# Fitting a nanobody to a STAS/SEC14 domain

How can a protein loop cover a greasy surface without stranding the polar groups that lie in it? Burying hydrocarbon is favorable, but a charged group that loses its water needs another partner. The chosen site on this STAS/SEC14 domain-containing protein from Pseudomonadaceae posed that problem, with aliphatic and aromatic side chains interrupted by a few charges.

The binder was a nanobody (VHH), numbered here sequentially along its chain. All structures and all statements about binding came from computation, and none from experiment.

Target sequence: MFHVTRIGDKRIDVDFSGKLDSNEMRFALDELMRKSEGITHGQMLFRVGDFDMPTLGAVGVELSRIPQMFRFMRRFDRCAVVCAKEWVRKASEIEGALIPGLTVRAFDQHQSTEAHDWLEGAL

Starting nanobody: QVQLVESGGGLVQPGGSLRLSCAASGFTFRYYFMYWVRQAPGKGPEWLSHMNPDGSQKKYTDSVKGRFTISRDNAKNTLYLQMNSLKPDDTAVYYCVALGFLGFTEPYWGQGTQVTVSS

Folding the sequences together gives this model.
């Protein structure tokens, strides 16, 4: 499932697990955009649970939205990725480094408090 | 300077086999999702197969399931497609594609390799 929660004026939390088909991917990306309306200099917490690769149809939806999603990420200054899987953490930071104006930092499942503090700037 | 370079295409008879390779450089290959895509003359692109970075999950479209096998060697930065029981309908340009986990950046595309299945 892909669930988006808005936490005030500058924060989005996203919970992702399981497998997305084409309709679920479309809904997920639409919800992400809708619940982020008005955010500038925002912060995102992306919690990744156990997941399977999306359907090939869902990949097609994702790819069609990349220009929109690239512009969308410019709303945010920081994105924290929380995941138990090391390759997810590394992959997220590597791709994040390609997005101008955004800092992506990954944390394991035992570092949720550290991720929250980093987003809030309580460093 | 990201590069994806496909090789191993060619002319083959129906029922034959080919192994495609995609050599990657200029990015951290082991952390990218990898795809095989083909485009036949006059048709749109067909997404055939993909696999996750650690190789633990693979998916195939129905038209190639059981005939094609995707694999990767992260130590050699290389993606493979073993193609068996080839049919004339498999005639196309085959591309490898790399996409990041977040999906917010443009994918990397290779130049393609031609596969022709004909008597």

At the start, the nanobody's CDR1 and CDR2 loops lay mainly against the target's Met53 and Trp87, while CDR3 reached hydrophobic residues on helices and strands and hydrogen-bonded to the target's Glu95. Each candidate made one substitution in the working design, meaning the best nanobody up to that point, and was compared with it.

## Gly103 to Tyr

The first candidate replaced Gly103 in CDR3, whose backbone hydrogen-bonded to the target's Glu95, with tyrosine. It was predicted to bind more weakly and was set aside.

The tyrosine kept the bond and reached the target's Glu62, so lost contacts did not explain the result. Glycine allows backbone angles that other residues find costly, and the loop may have needed that freedom.

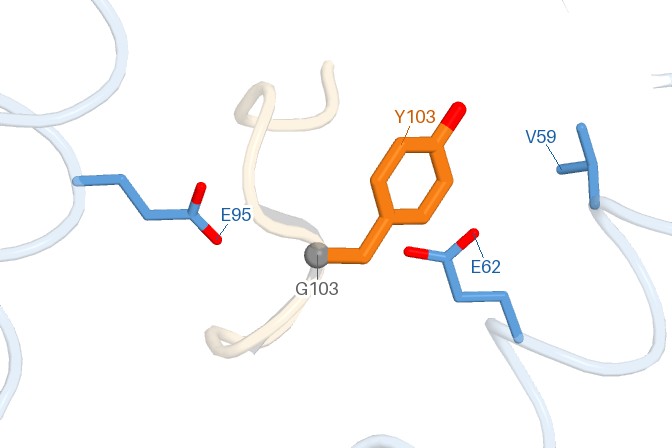
Gly103 to Tyr near the target's Val59, Glu62 and Glu95, with the old residue in gray, the new one in orange and target residues in blue. Only one of the repeated predictions is pictured each time, with dashes for its possible hydrogen bonds; the text follows the consensus of the predictions, so the two can differ.

## Phe101 to Arg

Phe101 of CDR3 sat among the target's Val48, Phe51, Trp87 and Val88, with its backbone bonded to Glu95. Substituting arginine was expected to hurt severely.

The complex could no longer be modelled with confidence, so no new contacts could be assigned. Those surrounding side chains offered no counter-charge, and burying arginine among them probably cost too much.

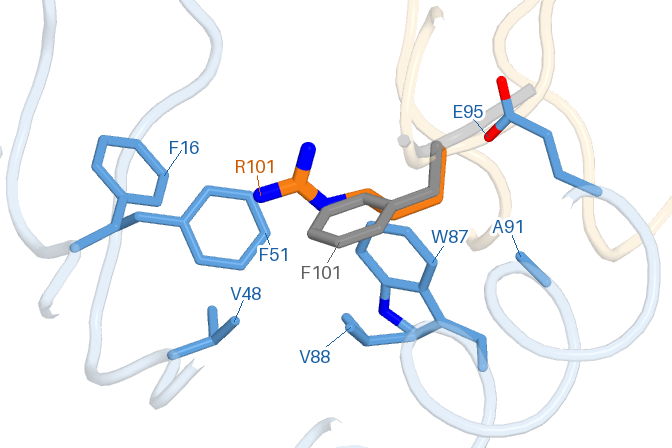
Phe101 to Arg, with the target's Val48, Phe51, Trp87 and Val88.

## Glu106 to Asp

Farther along CDR3, Glu106 rested against the target's Ile66. Shortening it to aspartate left predicted binding about the same, and glutamate stayed.

Aspartate kept the charge but only grazed Ile66, suggesting that this contact contributed little.

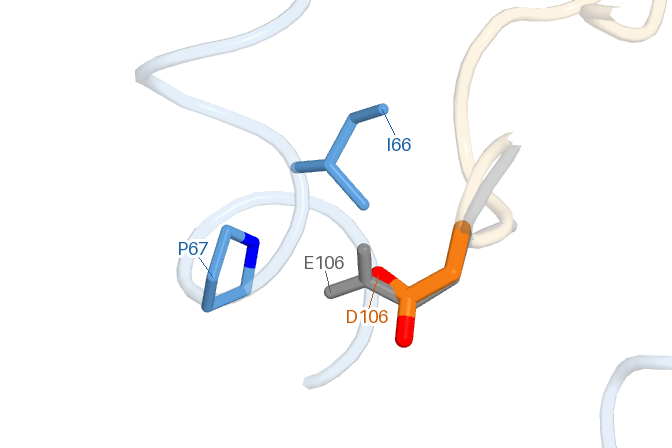
Glu106 to Asp beside the target's Ile66 and Pro67.

## Leu102 to Val

The CDR3 residue Leu102 touched the target's Phe46, Ser92 and Glu95, and also bonded to Glu95 through its backbone. With valine there, the nanobody was predicted to bind much more weakly.

Valine kept its interactions with Glu95 but reached neither Phe46 nor Ser92, and the nanobody's Thr105 stopped pressing against Glu95. A side chain one carbon shorter probably left a hydrophobic space unfilled.

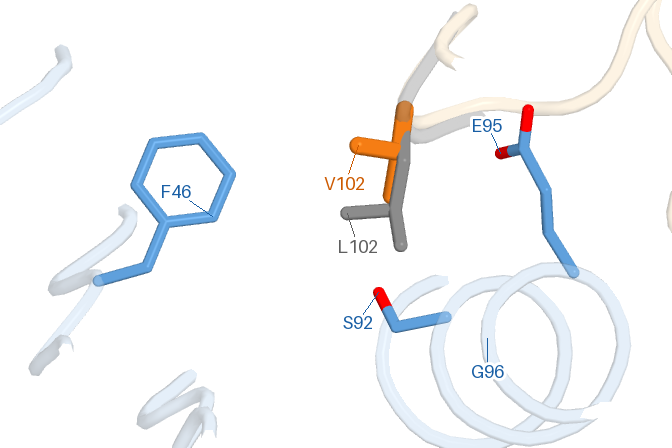
Leu102 to Val, with the target's Phe46, Ser92 and Glu95.

## Leu102 to Ile

The same leucine, spanning the target's Phe46, Ser92 and Glu95, was next exchanged for its isomer isoleucine. This was expected to hurt, though less than valine, and leucine remained.

Isoleucine held Ser92 and Glu95 but missed Phe46. Like valine, it branches next to the backbone, whereas leucine carries its bulk farther out. Reach therefore seemed to matter beyond hydrophobicity alone.

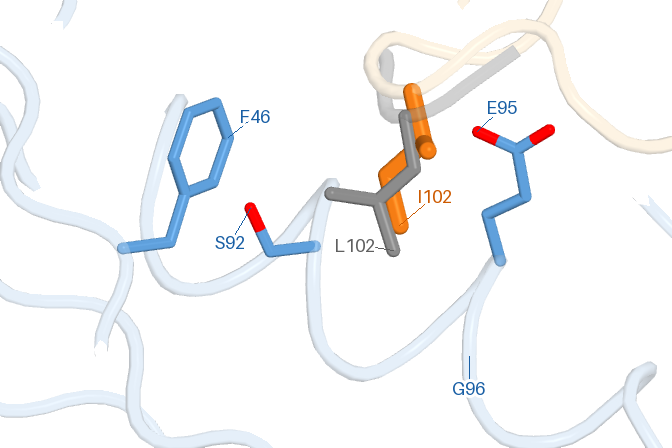
Leu102 to Ile, with the target's Phe46, Ser92 and Glu95.

## Tyr35 to Trp

Tyr35, at the end of CDR1, leaned on the target's Val59. Tryptophan was expected neither to help nor to hurt, and was not adopted.

The larger ring kept Val59 and added the target's Leu56. There was evidently room for it, but the extra contact brought no apparent benefit.

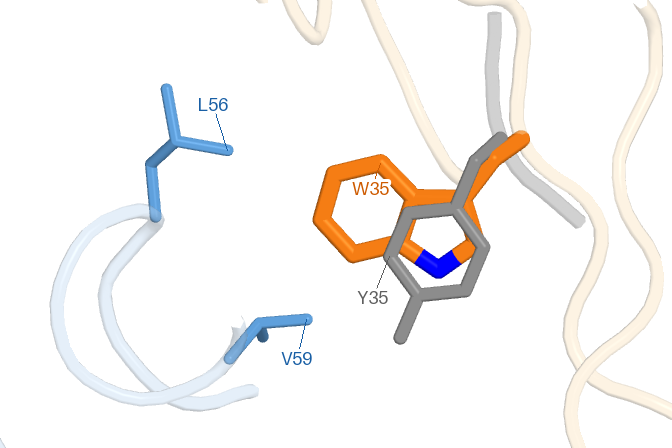
Tyr35 to Trp against the target's Leu56 and Val59.

## Gly100 to Phe

Gly100 in CDR3 made only a glancing contact with the target's Glu95. The candidate carrying phenylalanine there was predicted to bind far more weakly.

No reliable arrangement of the two proteins emerged. One possible reason was that a broad, rigid ring could not fit against the target helix bearing Glu95 without displacing the loop.

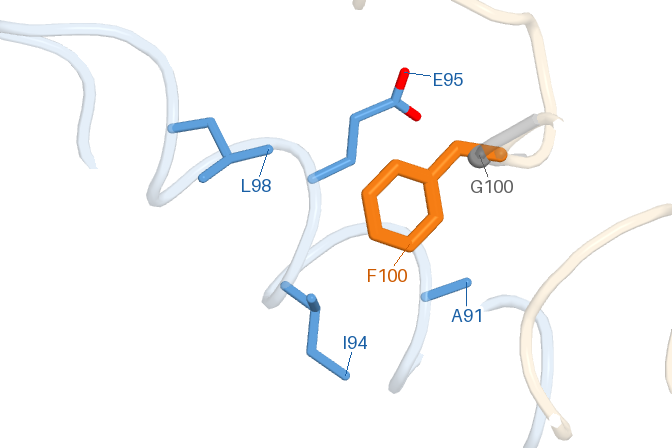
Gly100 to Phe near the target's Ala91, Ile94, Glu95 and Leu98.

## Thr105 to Lys

Thr105 of CDR3 bonded to the target's Glu95 through both backbone and hydroxyl, and lay against Glu95, Leu98 and Ile99. Lysine made little difference to predicted binding, so threonine was retained.

Lysine touched only Leu98 and formed no salt bridge with Glu95. Elsewhere, the nanobody's Phe104 lost its backbone bond to Glu95, and its Lys59 left the target's Met53. The contacts did not explain why so many losses were tolerated.

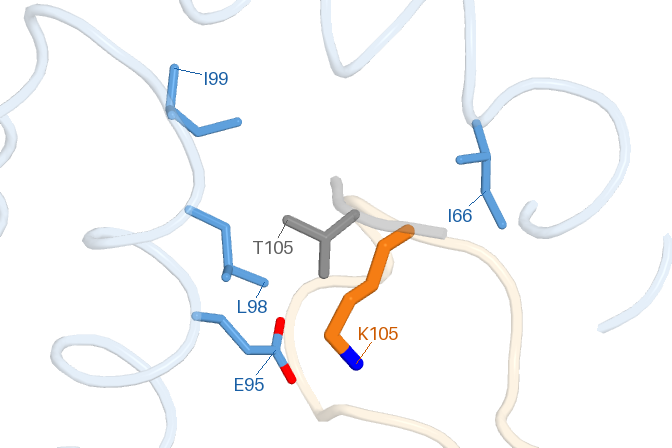
Thr105 to Lys, with the target's Glu95, Leu98 and Ile99.

## His50 to Val

In CDR2, His50 lay against the target's Met53 and Leu56. A valine was predicted to bind about equally well and was not carried forward.

It touched the same two residues, although the nanobody's Asp54 lost a hydrogen bond to the target's Trp87. Nonpolar contact seemed sufficient at position 50.

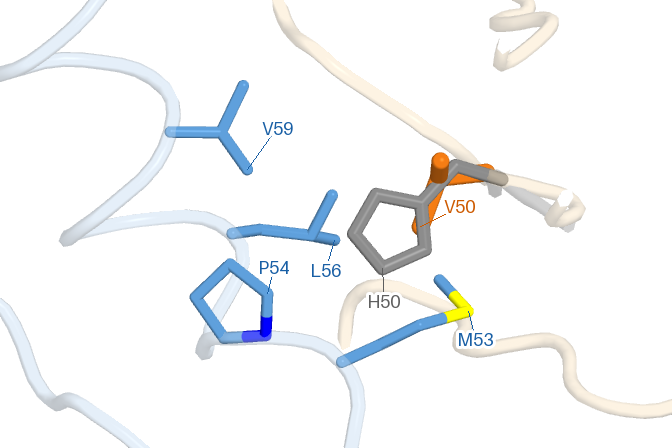
His50 to Val beside the target's Met53 and Leu56.

## Thr105 to Trp

This candidate put tryptophan in place of Thr105, with its hydrogen bonds to the target's Glu95 and its contacts with Leu98 and Ile99. The substitution was expected to hurt badly.

Tryptophan met the target's Phe70 and Leu98 but gave up Glu95 and Ile99. Lysine had lost those same partners harmlessly, so the likelier cause was the rigid bulk of the indole, which cannot bend aside as lysine can.

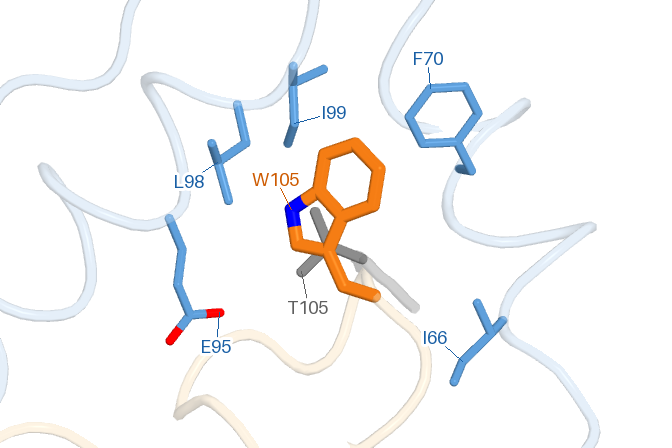
Thr105 to Trp, with the target's Phe70, Glu95, Leu98 and Ile99.

## Phe33 to Asn

Phe33 of CDR1 contacted both Met53 and Trp87 of the target. With asparagine in its place, the nanobody was predicted to bind more tightly, and this became the working design.

Asn33 touched only Met53, while the nanobody's Lys59 gained a salt bridge to the target's Asp52. Removing the ring may have let the neighboring loops settle more comfortably.

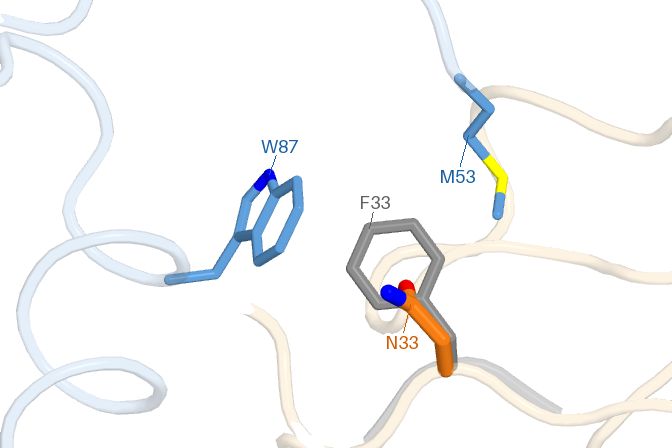
Phe33 to Asn near the target's Met53 and Trp87.

## Pro53 to Val

The nanobody's Pro53, in CDR2, rested on the target's Trp87. Changing it to valine in the Asn33 design was expected to hurt, and proline stayed.

Valine still met Trp87, and the nanobody's Phe104 gained contact with the target's Ile99, but the new salt bridge disappeared. Proline restricts the backbone and may have held CDR2 in a useful shape.

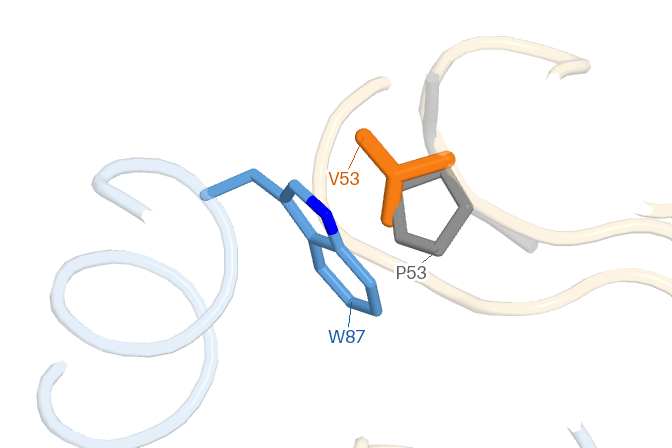
Pro53 to Val against the target's Trp87.

## Gly100 to Leu

Gly100, still just brushing the target's Glu95, was now replaced by leucine. The substitution was expected to help, and it joined Asn33 in the working design.

Leu100 lay along the target's Ala91, Ile94 and Glu95, and the nanobody's Phe101 now reached the target's Phe16. The gain came despite three losses: Phe101's backbone bond to Glu95, the nanobody's Thr28 contact with Ile94, and the Lys59 salt bridge. Leucine probably filled a space that glycine left empty and that suited a flat ring poorly, although phenylalanine had been tried before Asn33 was present.

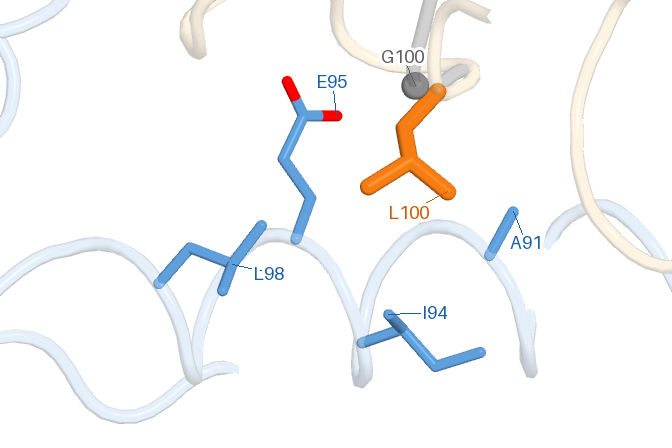
Gly100 to Leu, with the target's Ala91, Ile94, Glu95 and Leu98.

## Thr105 to Val

By now Thr105 touched the target's Phe70 as well as Glu95, Leu98 and Ile99, and retained both hydrogen bonds. Valine, which swaps the hydroxyl for a methyl, left predicted binding essentially unchanged and was not kept.

It preserved all of these interactions except the side-chain hydrogen bond, and the nanobody's Leu102 regained contact with Glu95. As the lysine result had suggested, the hydroxyl appeared dispensable.

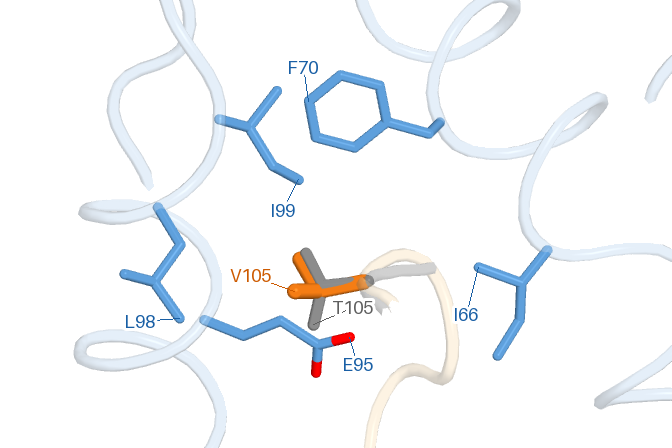
Thr105 to Val among the target's Phe70, Glu95, Leu98 and Ile99.

## Leu99 to Gly

The nanobody's Leu99, near the start of CDR3, touched the target's Leu63. Reducing it to glycine gave a candidate predicted to bind more tightly, which became the working design with Asn33 and Leu100.

Gly99 made no consistent contact with the target. However, the nanobody's framework Trp47 gained the target's Val59, its His50 gained the target's Pro54, and its Lys59 again paired with Asp52. The benefit was probably indirect, with less bulk or a more flexible loop allowing a closer fit elsewhere.

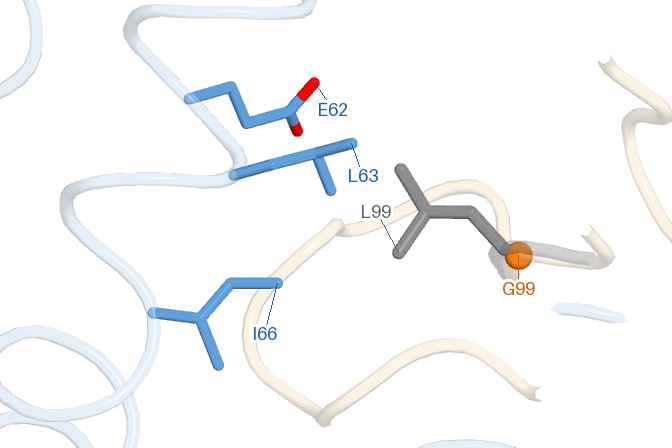
Leu99 to Gly near the target's Glu62, Leu63 and Ile66.

## Asn33 to Gln

Asn33, in contact with the target's Met53, was lengthened to glutamine. Predicted binding hardly moved, so asparagine remained.

Glutamine only skimmed the target's Met53 and Trp87, while the nanobody's Asp54 recovered its hydrogen bond to Trp87. That either amide served supported the idea that the earlier gain came from removing the ring.

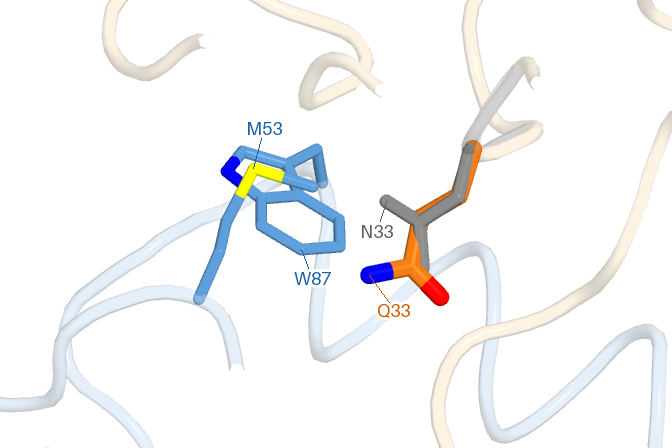
Asn33 to Gln beside the target's Met53 and Trp87.

## Leu100 to Arg

Leu100 covered the target's Ala91, Ile94 and Glu95. Arginine in its place was expected to hurt greatly, and leucine was kept.

Arginine touched only Glu95, without forming a salt bridge. The nanobody's Phe101 gained the target's Phe46, but its Lys59 lost Asp52. A long, charged side chain apparently fitted this largely nonpolar spot poorly, even with an acid nearby.

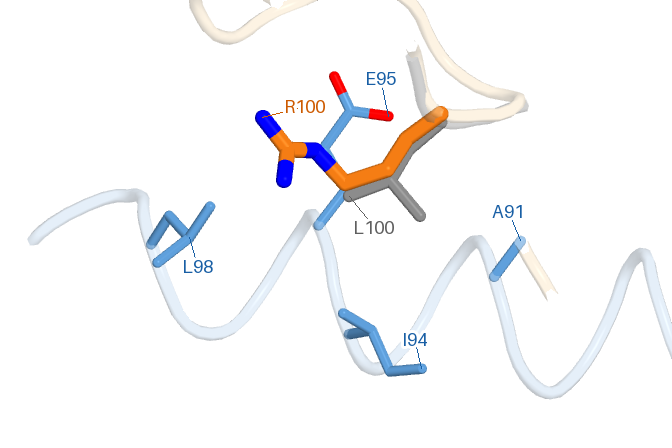
Leu100 to Arg, with the target's Ala91, Ile94 and Glu95.

## Leu102 to Phe

In the working design, Leu102 contacted the target's Phe46 and Ser92 and kept its backbone bond to Glu95. Phenylalanine was predicted to bind about as tightly, and did not displace it.

The ring preserved those interactions and added contacts with the target's Val81 and Glu95, while the nanobody's Phe104 reached the target's Leu29. Both side chains tolerated at 102 reached Phe46, and both unfavorable ones fell short.

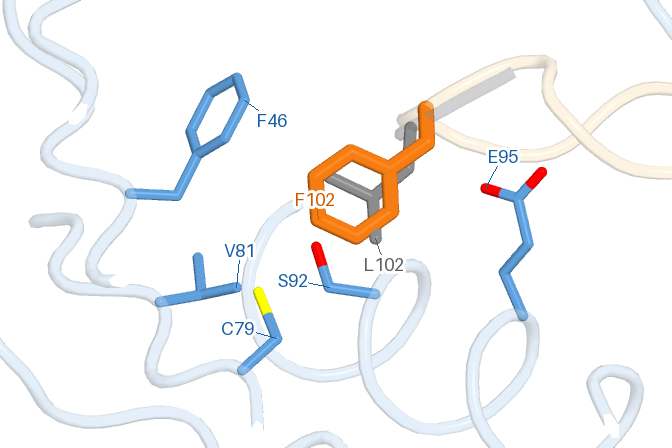
Leu102 to Phe, with the target's Phe46, Val81, Ser92 and Glu95.

## The resulting nanobody

The best design carried three substitutions: Phe33 to Asn, Leu99 to Gly and Gly100 to Leu. It was predicted to bind far more tightly than the starting nanobody, and its interface was modelled with confidence.

Final nanobody: QVQLVESGGGLVQPGGSLRLSCAASGFTFRYYNMYWVRQAPGKGPEWLSHMNPDGSQKKYTDSVKGRFTISRDNAKNTLYLQMNSLKPDDTAVYYCVAGLFLGFTEPYWGQGTQVTVSS

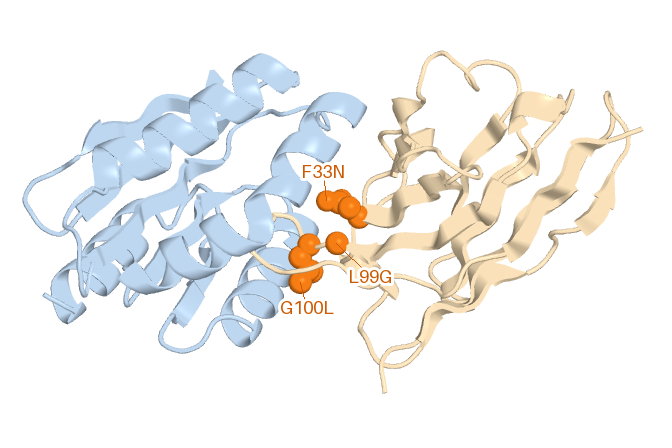
The whole final complex, with the target in pale blue, the nanobody in pale orange and the side chains that differ from the start as orange spheres.

## What this target wants from a binder

The predictions favored a hydrophobic core at CDR3 positions 100 to 102. They favored leucine at 100, against the target's Ala91 and Ile94, and phenylalanine at 101, among its Phe16, Val48, Phe51, Trp87 and Val88. Position 102 needed leucine or phenylalanine to reach the target's Phe46. The backbone of nanobody residues 102 to 105 gave the target's Glu95 its polar partners.

Around that core, the predictions favored glycine at 99 and 103, proline at 53 and an amide in place of the ring at 33. Positions 35, 50 and 106 accepted the alternatives tried, and 105 accepted threonine, valine or lysine. The nanobody's Tyr31 and Phe104 made broad contacts but were never varied.

The predictions argued against arginine at 100 or 101, phenylalanine at 100, valine or isoleucine at 102, valine at 53, tyrosine at 103 and tryptophan at 105. Overall, they favored nonpolar side chains shaped to fit each space, with less bulk at 33 and 99 even at the cost of a direct contact.